# Editing a minibinder against a DUF1877 domain-containing protein from Planctomycetota

Target sequence: MGILSDFFIADPTRAPNYAGGDAFDAADQCQLKSITPLQAAQFLAVLRGREYDVDLLGEFQLITPEDAEEWTTTVPQDMLEGLARIGDVEITDIAAQFAQATAEELGWSPDDFAPIVADLSTLARRAAETGKEMYLWNSL

Starting binder sequence: NIAKDLRILVRMYYGADQRSEGEDRVPVSVKLPDGSVVEVYVPEEDKAILDAFLRKFFGVEIQ

Co-folded model of the target and the binder:
């Protein structure tokens, strides 16, 4: 059982008010579990073709108070662009790489990740089409 | 800021409501490369897991 984890797209002025997304369009959110900014940074490393480094974590900027019980960070623009560029033929390979990068923490299979990669790619393309930015929300 | 990220991530992995009445949780001090010290509260039985987490994702060890 993992922490609630929503990738969502929004105008920057709206993003801090996400709060689980009840007032947000369902098409503008991808609701997952167990994906913290750490996993997102591991995904970014894969998309950049590099190994994880702690400096990647710092690219996800917290936009909510540190002492809250839910948190939202920015997602770097090049991560959004990388997700948007994932084509159908690439999904299986990228899903396997996400699974390998997160294996010790999550233990999920490439098959578990394939629909997640597809959904994140769809969300990222929608962000580009609607001029919105991407964020990651986590709640206990 | 690495200290902030560490505190938040530890809360995400080990549970958020670490009230002082949780006798199963102990303070652990982590010295960061910049010399600052971050204190986090984790279950005592998870100290080895926390050490592995810190080495893998932050490149540091617990004291």
């Amino acid at each position: 059982m993992g922490i609630l984890s929503d990738f969502f797209i929004a105008d920057p002025t709206r993003a801090p008010n996400y709060a689980g997304g009840d007032a947000f369009d369902a098409a503008d959110q991808c609701q997952l579990k167990s994906i913290t900014p750490l996993q997102a940074a591991q995904f970014l490393a894969v998309l950049r073709g590099r190994e994880y480094d702690v400096d990647l974590l710092g690219e996800f900027q917290l936009i909510t108070p540190e002492d809250a019980e839910e948190w939202t960070t920015t997602v770097p623009q090049d991560m959004l662009e990388g997700l948007a560029r994932i084509g159908d033929v690439e999904i299986t390979d990228i899903a396997a790489q996400f699974a390998q990068a997160t294996a010790e923490e999550l233990g999920w299979s490439p098959d578990d990740f394939a629909p997640i990669v597809a959904d994140l790619s769809t969300l990222a393309r929608r962000a580009a089409e609607t001029g919105k930015e991407m964020y990651l929300w986590n709640s206990l | 800021n690495i200290a902030k990220d560490l505190r938040i991530l530890v809360r995400m992995y080990y549970g958020a409501d670490q009230r002082s009445e949780g006798e199963d949780r102990v303070p652990v001090s982590v010295k960061l490369p910049d010399g600052s010290v971050v204190e986090v509260y984790v279950p005592e039985e998870d100290k080895a897991i926390l050490d592995a987490f810190l080495r893998k994702f932050f490149g540091v060890e617990i004291q």

All structures and outcomes here are model predictions, and none has been checked by experiment.

## 1. Binder position 57

Problem: The reference, meaning the best design so far, begins as the starting binder. Would a mutant with leucine in place of Phe57 improve predicted binding?

Solution: No, it is a setback. In the binder's second helix, Phe57 rests against target Leu38, Gln42, Tyr52 and Glu105, and its backbone hydrogen-bonds to Tyr52. The mutant cannot be placed reliably on the target. Leucine is still hydrophobic but probably cannot replace a broad aromatic ring.

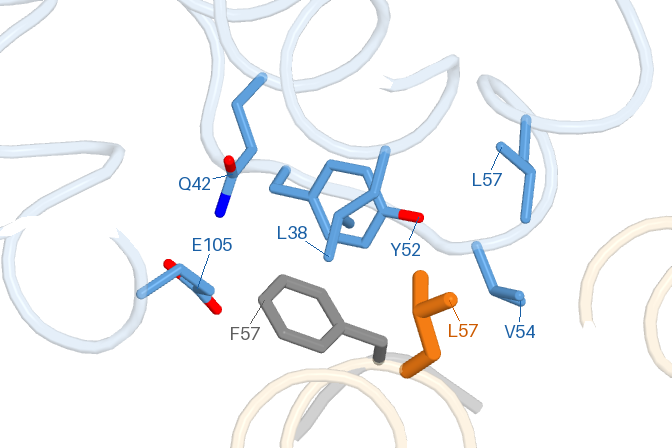
Leucine (orange) in place of binder Phe57 (gray), with target residues in blue, including Leu38, Gln42, Tyr52 and Glu105. These views use one predicted model apiece and draw its polar contacts as dashes; only those that persist from model to model count as bonds in the text.

## 2. Binder position 5

Problem: With glycine in place of Asp5, is the binder predicted to attach better?

Solution: No, less well. Asp5, in the first helix, touches target Leu57, while the mutant has no dependable binding position. Glycine removes the side chain and may also loosen the helix.

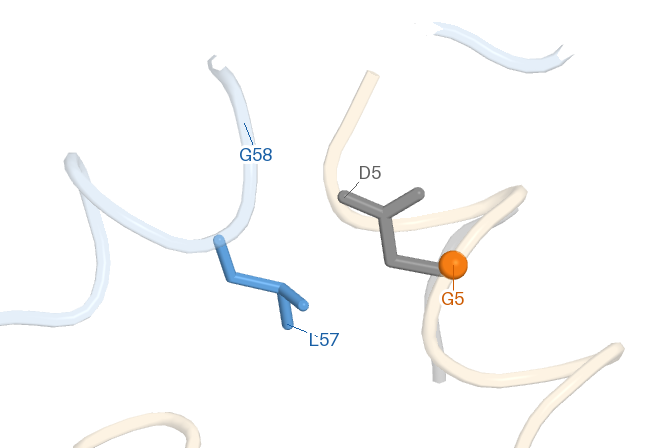
Glycine in place of binder Asp5, near target Leu57 and Gly58.

## 3. Binder position 9

Problem: A colleague expects weaker predicted binding with valine in place of Leu9. Is that so?

Solution: Yes, it is. Leu9 reaches from the first helix to target Leu38 and Leu57, and the mutant's placement is uncertain. Valine, shorter and less suited to helices, may fall short of this hydrophobic patch.

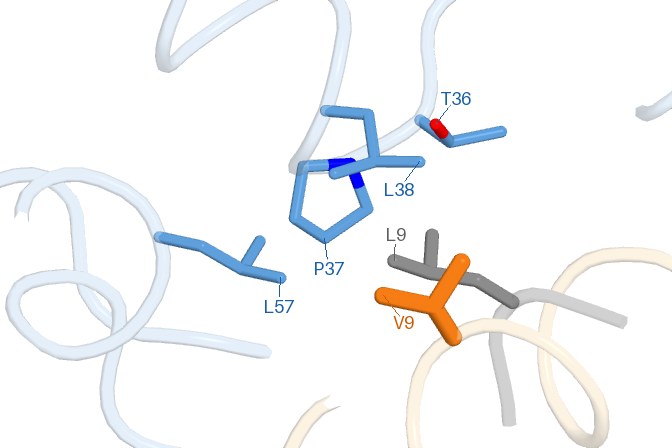
Valine in place of binder Leu9, near target Thr36, Pro37, Leu38 and Leu57.

## 4. Binder position 58

Problem: Would switching to histidine in place of Phe58 improve the modelled binding?

Solution: No, it is a step back. Phe58, in the second helix, covers target Val54 and Leu57; no trustworthy complex emerges for the mutant. A smaller, more polar ring is probably a poor partner for these hydrocarbon side chains.

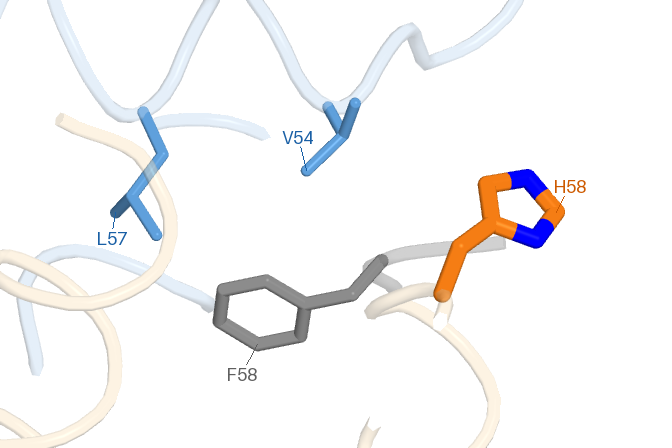
Histidine in place of binder Phe58, beside target Val54 and Leu57.

## 5. Binder position 12

Problem: Does serine in place of Met12 give better computed attachment?

Solution: No, poorer. From the first helix, Met12 nestles among target Ile3, Thr36, Pro37, Trp71 and Asn138. The mutant finds no convincing fit, plausibly because small, polar serine leaves this largely nonpolar pocket empty.

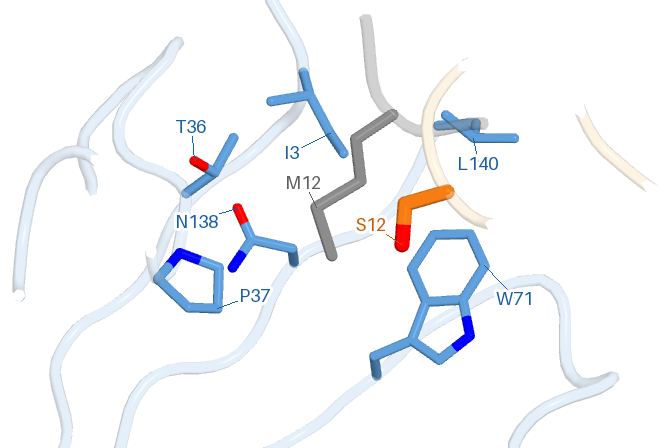
Serine in place of binder Met12, overlaid on the reference complex near target Ile3, Thr36, Pro37, Trp71 and Asn138.

## 6. Binder position 12

Problem: Is a colleague right to expect poorer predicted binding with arginine in place of Met12?

Solution: Yes, your colleague is right. How this mutant sits on the target is unresolved. Arginine has length to spare, but would bring a charge into methionine's pocket beside target Ile3 and Trp71. Together with serine, it suggests that the site needs nonpolar bulk.

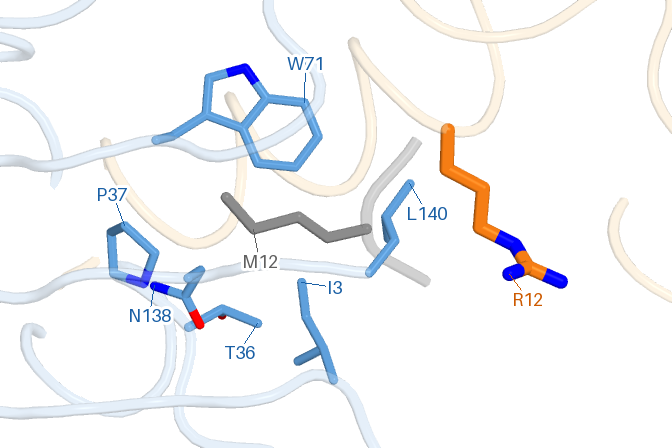
Arginine in place of binder Met12, overlaid on the reference complex near target Ile3, Trp71 and Leu140.

## 7. Binder position 13

Problem: Would a mutant with arginine in place of Tyr13 be a predicted improvement?

Solution: No, it loses ground. Tyr13, in the first helix, leans on target Thr36 and hydrogen-bonds to Gln39. The mutant yields no reliable arrangement. Arginine can donate hydrogen bonds, but probably lacks the shape to serve both partners.

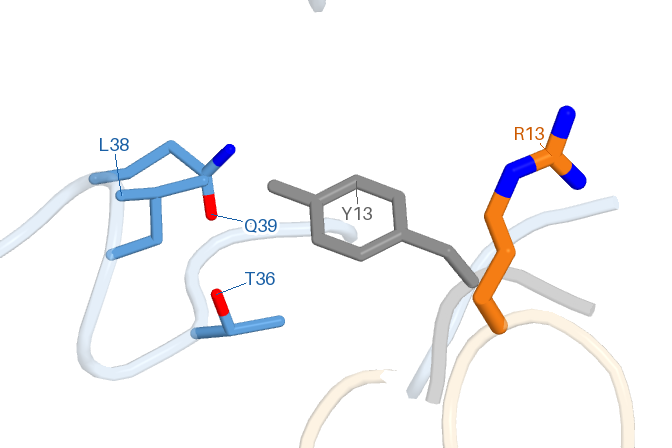
Arginine in place of binder Tyr13, near target Thr36, Leu38 and Gln39.

## 8. Binder positions 11 and 57

Problem: With lysine in place of Arg11 and asparagine in place of Phe57, is the binder expected to attach better?

Solution: No, less well. Arg11, in the first helix, lies against target Trp71 and hydrogen-bonds to the backbone of Glu66 and Ala68. The mutant's position is uncertain. Small, polar asparagine seems ill suited to Phe57's seat by target Leu38 and Tyr52, but this mutant alone cannot separate the edits.

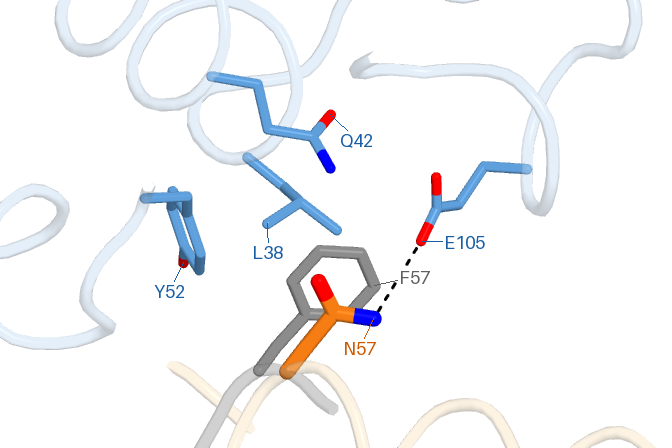
Asparagine in place of binder Phe57, near target Leu38, Gln42, Tyr52 and Glu105.

## 9. Binder position 56

Problem: A colleague thinks isoleucine in place of Lys56 weakens modelled binding. Do you agree?

Solution: Yes, the prediction agrees. Lys56, in the second helix, forms salt bridges with target Glu104 and Glu105. Isoleucine offers these acids no charge, which may explain why the mutant has no well-defined fit.

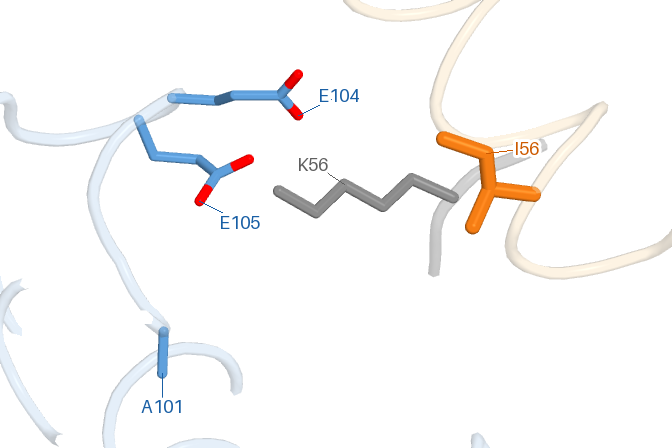
Isoleucine in place of binder Lys56, overlaid on the reference complex near target Glu104 and Glu105.

## 10. Binder position 13

Problem: Would trading the reference for a mutant with threonine in place of Tyr13 help predicted binding?

Solution: No, it is a setback. The mutant cannot be positioned with confidence. Threonine keeps a hydroxyl but is probably too short to cover target Thr36 and reach Gln39 as tyrosine does.

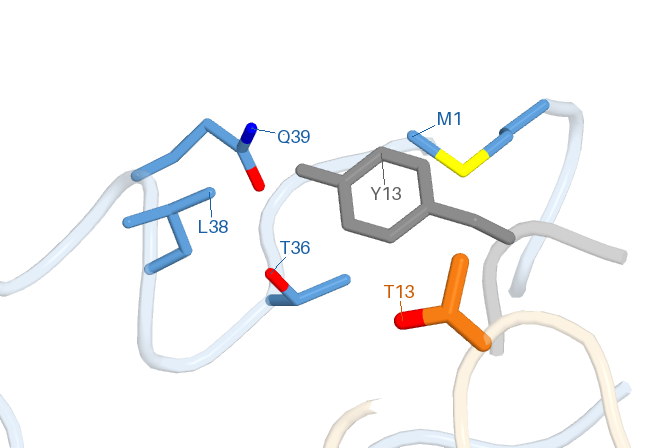
Threonine in place of binder Tyr13, near target Thr36, Leu38 and Gln39.

## 11. Binder position 56

Problem: Could you say whether asparagine in place of Lys56 improves computed attachment?

Solution: It makes it worse, and the complex is left in doubt. Asparagine is polar, but short and neutral, so it cannot keep the salt bridges to target Glu104 and Glu105. Charge and reach, more than polarity alone, appear to matter.

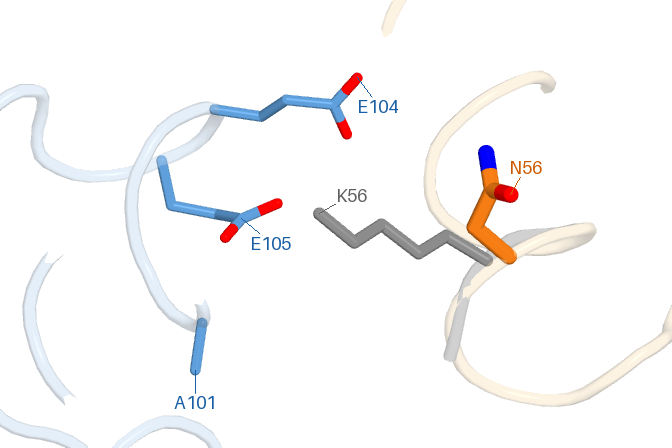
Asparagine in place of binder Lys56, overlaid on the reference complex near target Glu104 and Glu105.

## 12. Binder position 13

Problem: Is it true, as a colleague suspects, that phenylalanine in place of Tyr13 lowers predicted affinity?

Solution: Yes, it is true. No dependable placement emerges. The ring that meets target Thr36 remains, and only the hydroxyl goes, which points to the hydrogen bond with Gln39. The position seems to need ring and hydroxyl together.

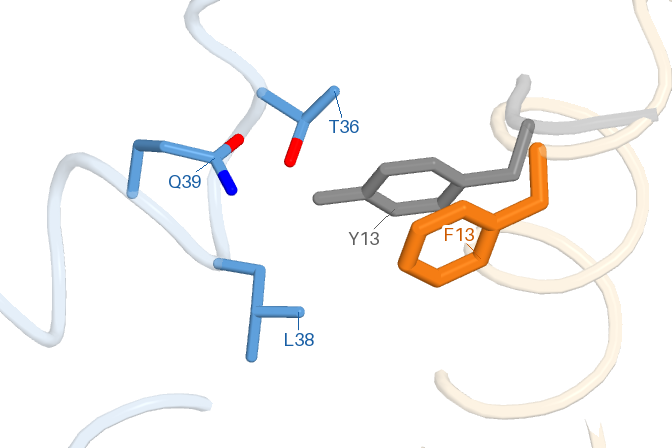
Phenylalanine in place of binder Tyr13, overlaid on the reference complex near target Thr36 and Gln39.

## 13. Binder positions 4 and 16

Problem: Would glutamate in place of Lys4, with valine in place of Ala16, improve modelled binding?

Solution: No, it is a step back. Lys4, in the first helix, lies along target Leu62 and Glu66, while Ala16, in a loop, just grazes target Leu140. The mutant's fit is unresolved. Glutamate may repel Glu66, but neither edit is tested alone.

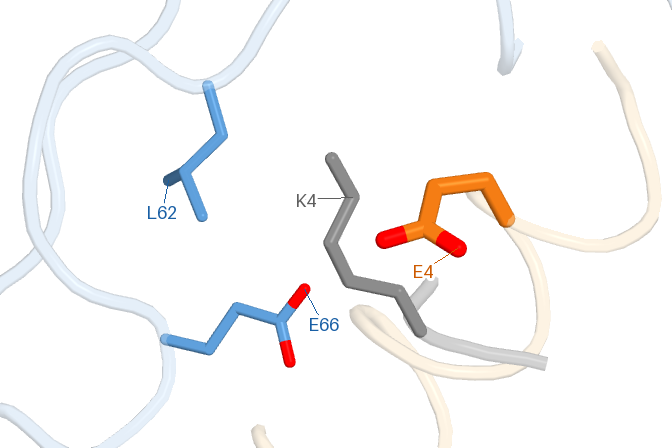
Glutamate in place of binder Lys4, overlaid on the reference complex near target Leu62 and Glu66.

## 14. Binder position 5

Problem: After putting lysine in place of Asp5, is the binder predicted to hold on better?

Solution: No, less well. Asp5's contact with target Leu57 gives way to an uncertain complex. A long, flexible, charged side chain may sit poorly here, though the contacts do not settle the cause.

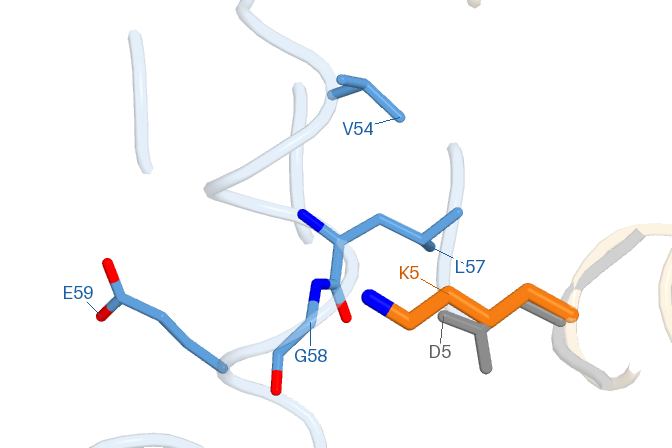
Lysine in place of binder Asp5, overlaid on the reference complex near target Val54, Leu57, Gly58 and Glu59.

## 15. Binder positions 11 and 57

Problem: A colleague expects poorer predicted binding with lysine in place of Arg11 and tyrosine in place of Phe57. Is that so?

Solution: No, the mutant is predicted to bind far more strongly, and becomes the reference with both edits. Tyr57 keeps phenylalanine's contacts with target Leu38, Tyr52 and Glu105, including the backbone hydrogen bond. It loses Gln42 but gains a hydrogen bond to Glu105.

Lys11 keeps target Trp71 and the bond to Ala68's backbone, gives up the bond to Glu66, and now touches Leu140. Target Glu66 also exchanges contact with binder Ile8 for Arg7.

Mutant 8 also carries Lys11, so tyrosine clearly outdoes asparagine at position 57, probably by offering a ring plus a hydrogen-bond donor. How the two edits share the gain over the starting binder is unknown.

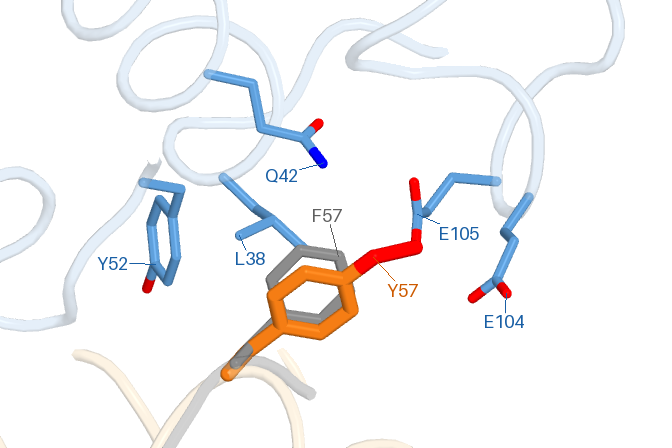
Tyrosine in place of binder Phe57, near target Leu38, Gln42, Tyr52 and Glu105.

## 16. Binder position 5

Problem: Would replacing this reference with a mutant carrying histidine in place of Asp5 improve predicted binding?

Solution: Yes, it is an improvement, and the edit is kept. Where aspartate only touches target Leu57, histidine fits against Pro37, Leu57 and Phe60 and hydrogen-bonds to the backbone of Leu57 and Phe60. A compact ring with polar nitrogens seems to suit this mix of nonpolar side chains and available backbone, as glycine and lysine do not.

Elsewhere, binder Asn1 gains hydrogen bonds to the backbone of target Gly58 and Phe60. Binder Met12 trades target Pro37 for Leu140, and binder Leu9 loses touch with target Leu57.

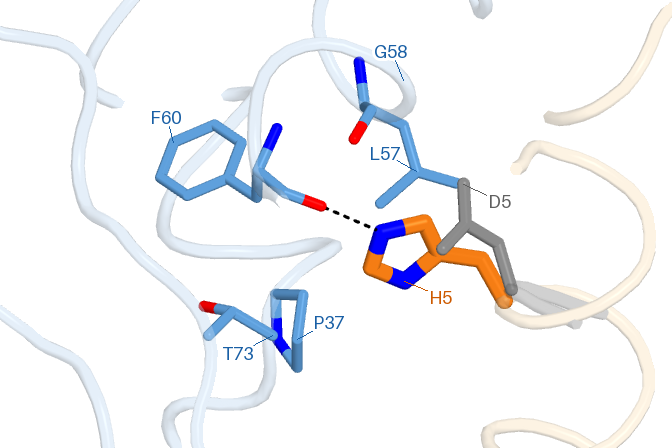
Histidine in place of binder Asp5, near target Pro37, Leu57, Gly58 and Phe60.

## 17. Binder position 7

Problem: With aspartate in place of Arg7, is the binder expected to attach better than the reference?

Solution: No, less well, so Arg7 stays. In the first helix it forms a salt bridge with target Glu66, whereas aspartate sets a negative charge beside that acid. Binder Lys11 shifts its hydrogen bond from the target backbone at Ala68 to Glu66, and binder Tyr13 gains target Ile3, but repulsion apparently outweighs any benefit.

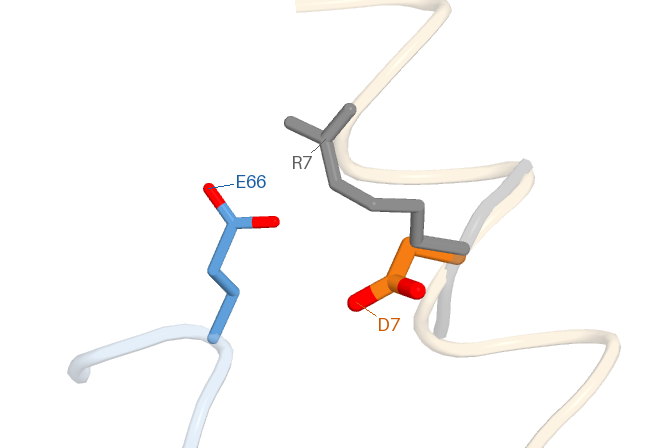
Aspartate in place of binder Arg7, beside target Glu66.

## 18. Binder position 10

Problem: A colleague thinks alanine in place of Val10 weakens modelled binding. What is your opinion?

Solution: The mutant is predicted to bind more strongly, and becomes the reference. Neither side chain makes steady contact with the target, so direct contacts do not explain the gain. Alanine favors helices more than valine and may let the first helix settle differently. Binder Lys11 gains a salt bridge with target Glu69 and binder Tyr13 meets target Ile3, while binder Leu9 leaves target Leu38.

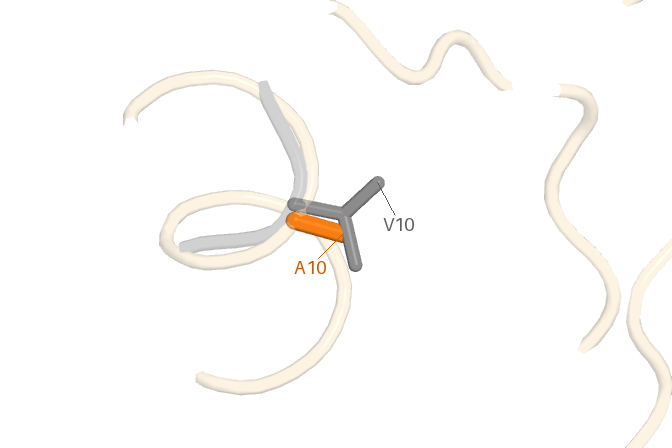
Alanine in place of binder Val10, with no target residue near enough to show.

## What this target wants from a binder

The best design has histidine in place of Asp5, alanine in place of Val10, lysine in place of Arg11 and tyrosine in place of Phe57. Its interface is modelled with confidence, and its predicted binding is far better than the starting binder's.

Final binder sequence: NIAKHLRILAKMYYGADQRSEGEDRVPVSVKLPDGSVVEVYVPEEDKAILDAFLRKYFGVEIQ

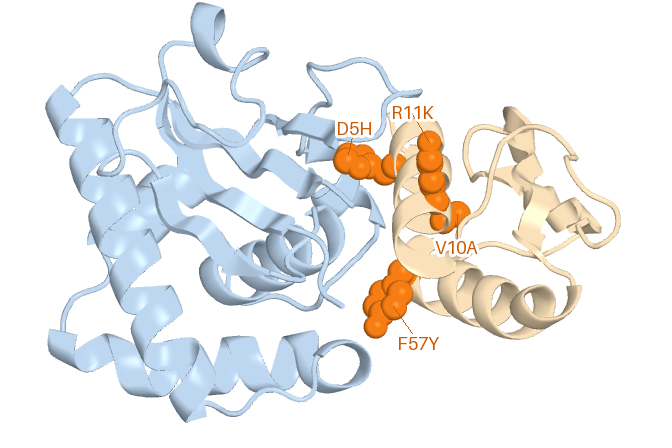
The whole final complex, with the target pale blue, the binder pale orange and the edited side chains as orange spheres.

In the binder's first helix, the predictions favor histidine at 5 against target Pro37, Leu57 and Phe60, and leucine at 9, which meets target Leu57 in the final model. They favor methionine at 12 by target Ile3 and Trp71, and tyrosine at 13 for target Thr36 and Gln39. Positive side chains at binder positions 7 and 11 pair with target Glu66 and Glu69, while alanine suits position 10, away from the target.

In the second helix, they favor lysine at 56 for target Glu104, tyrosine at 57 (tested only alongside Lys11) for target Leu38, Tyr52 and Glu105, and phenylalanine at 58 over target Val54 and Leu57.

The predictions argue against shrinking the binder's hydrophobic anchors or making them small and polar, putting charge at position 12, removing Tyr13's hydroxyl, neutralizing Lys56, or placing an acid beside target Glu66.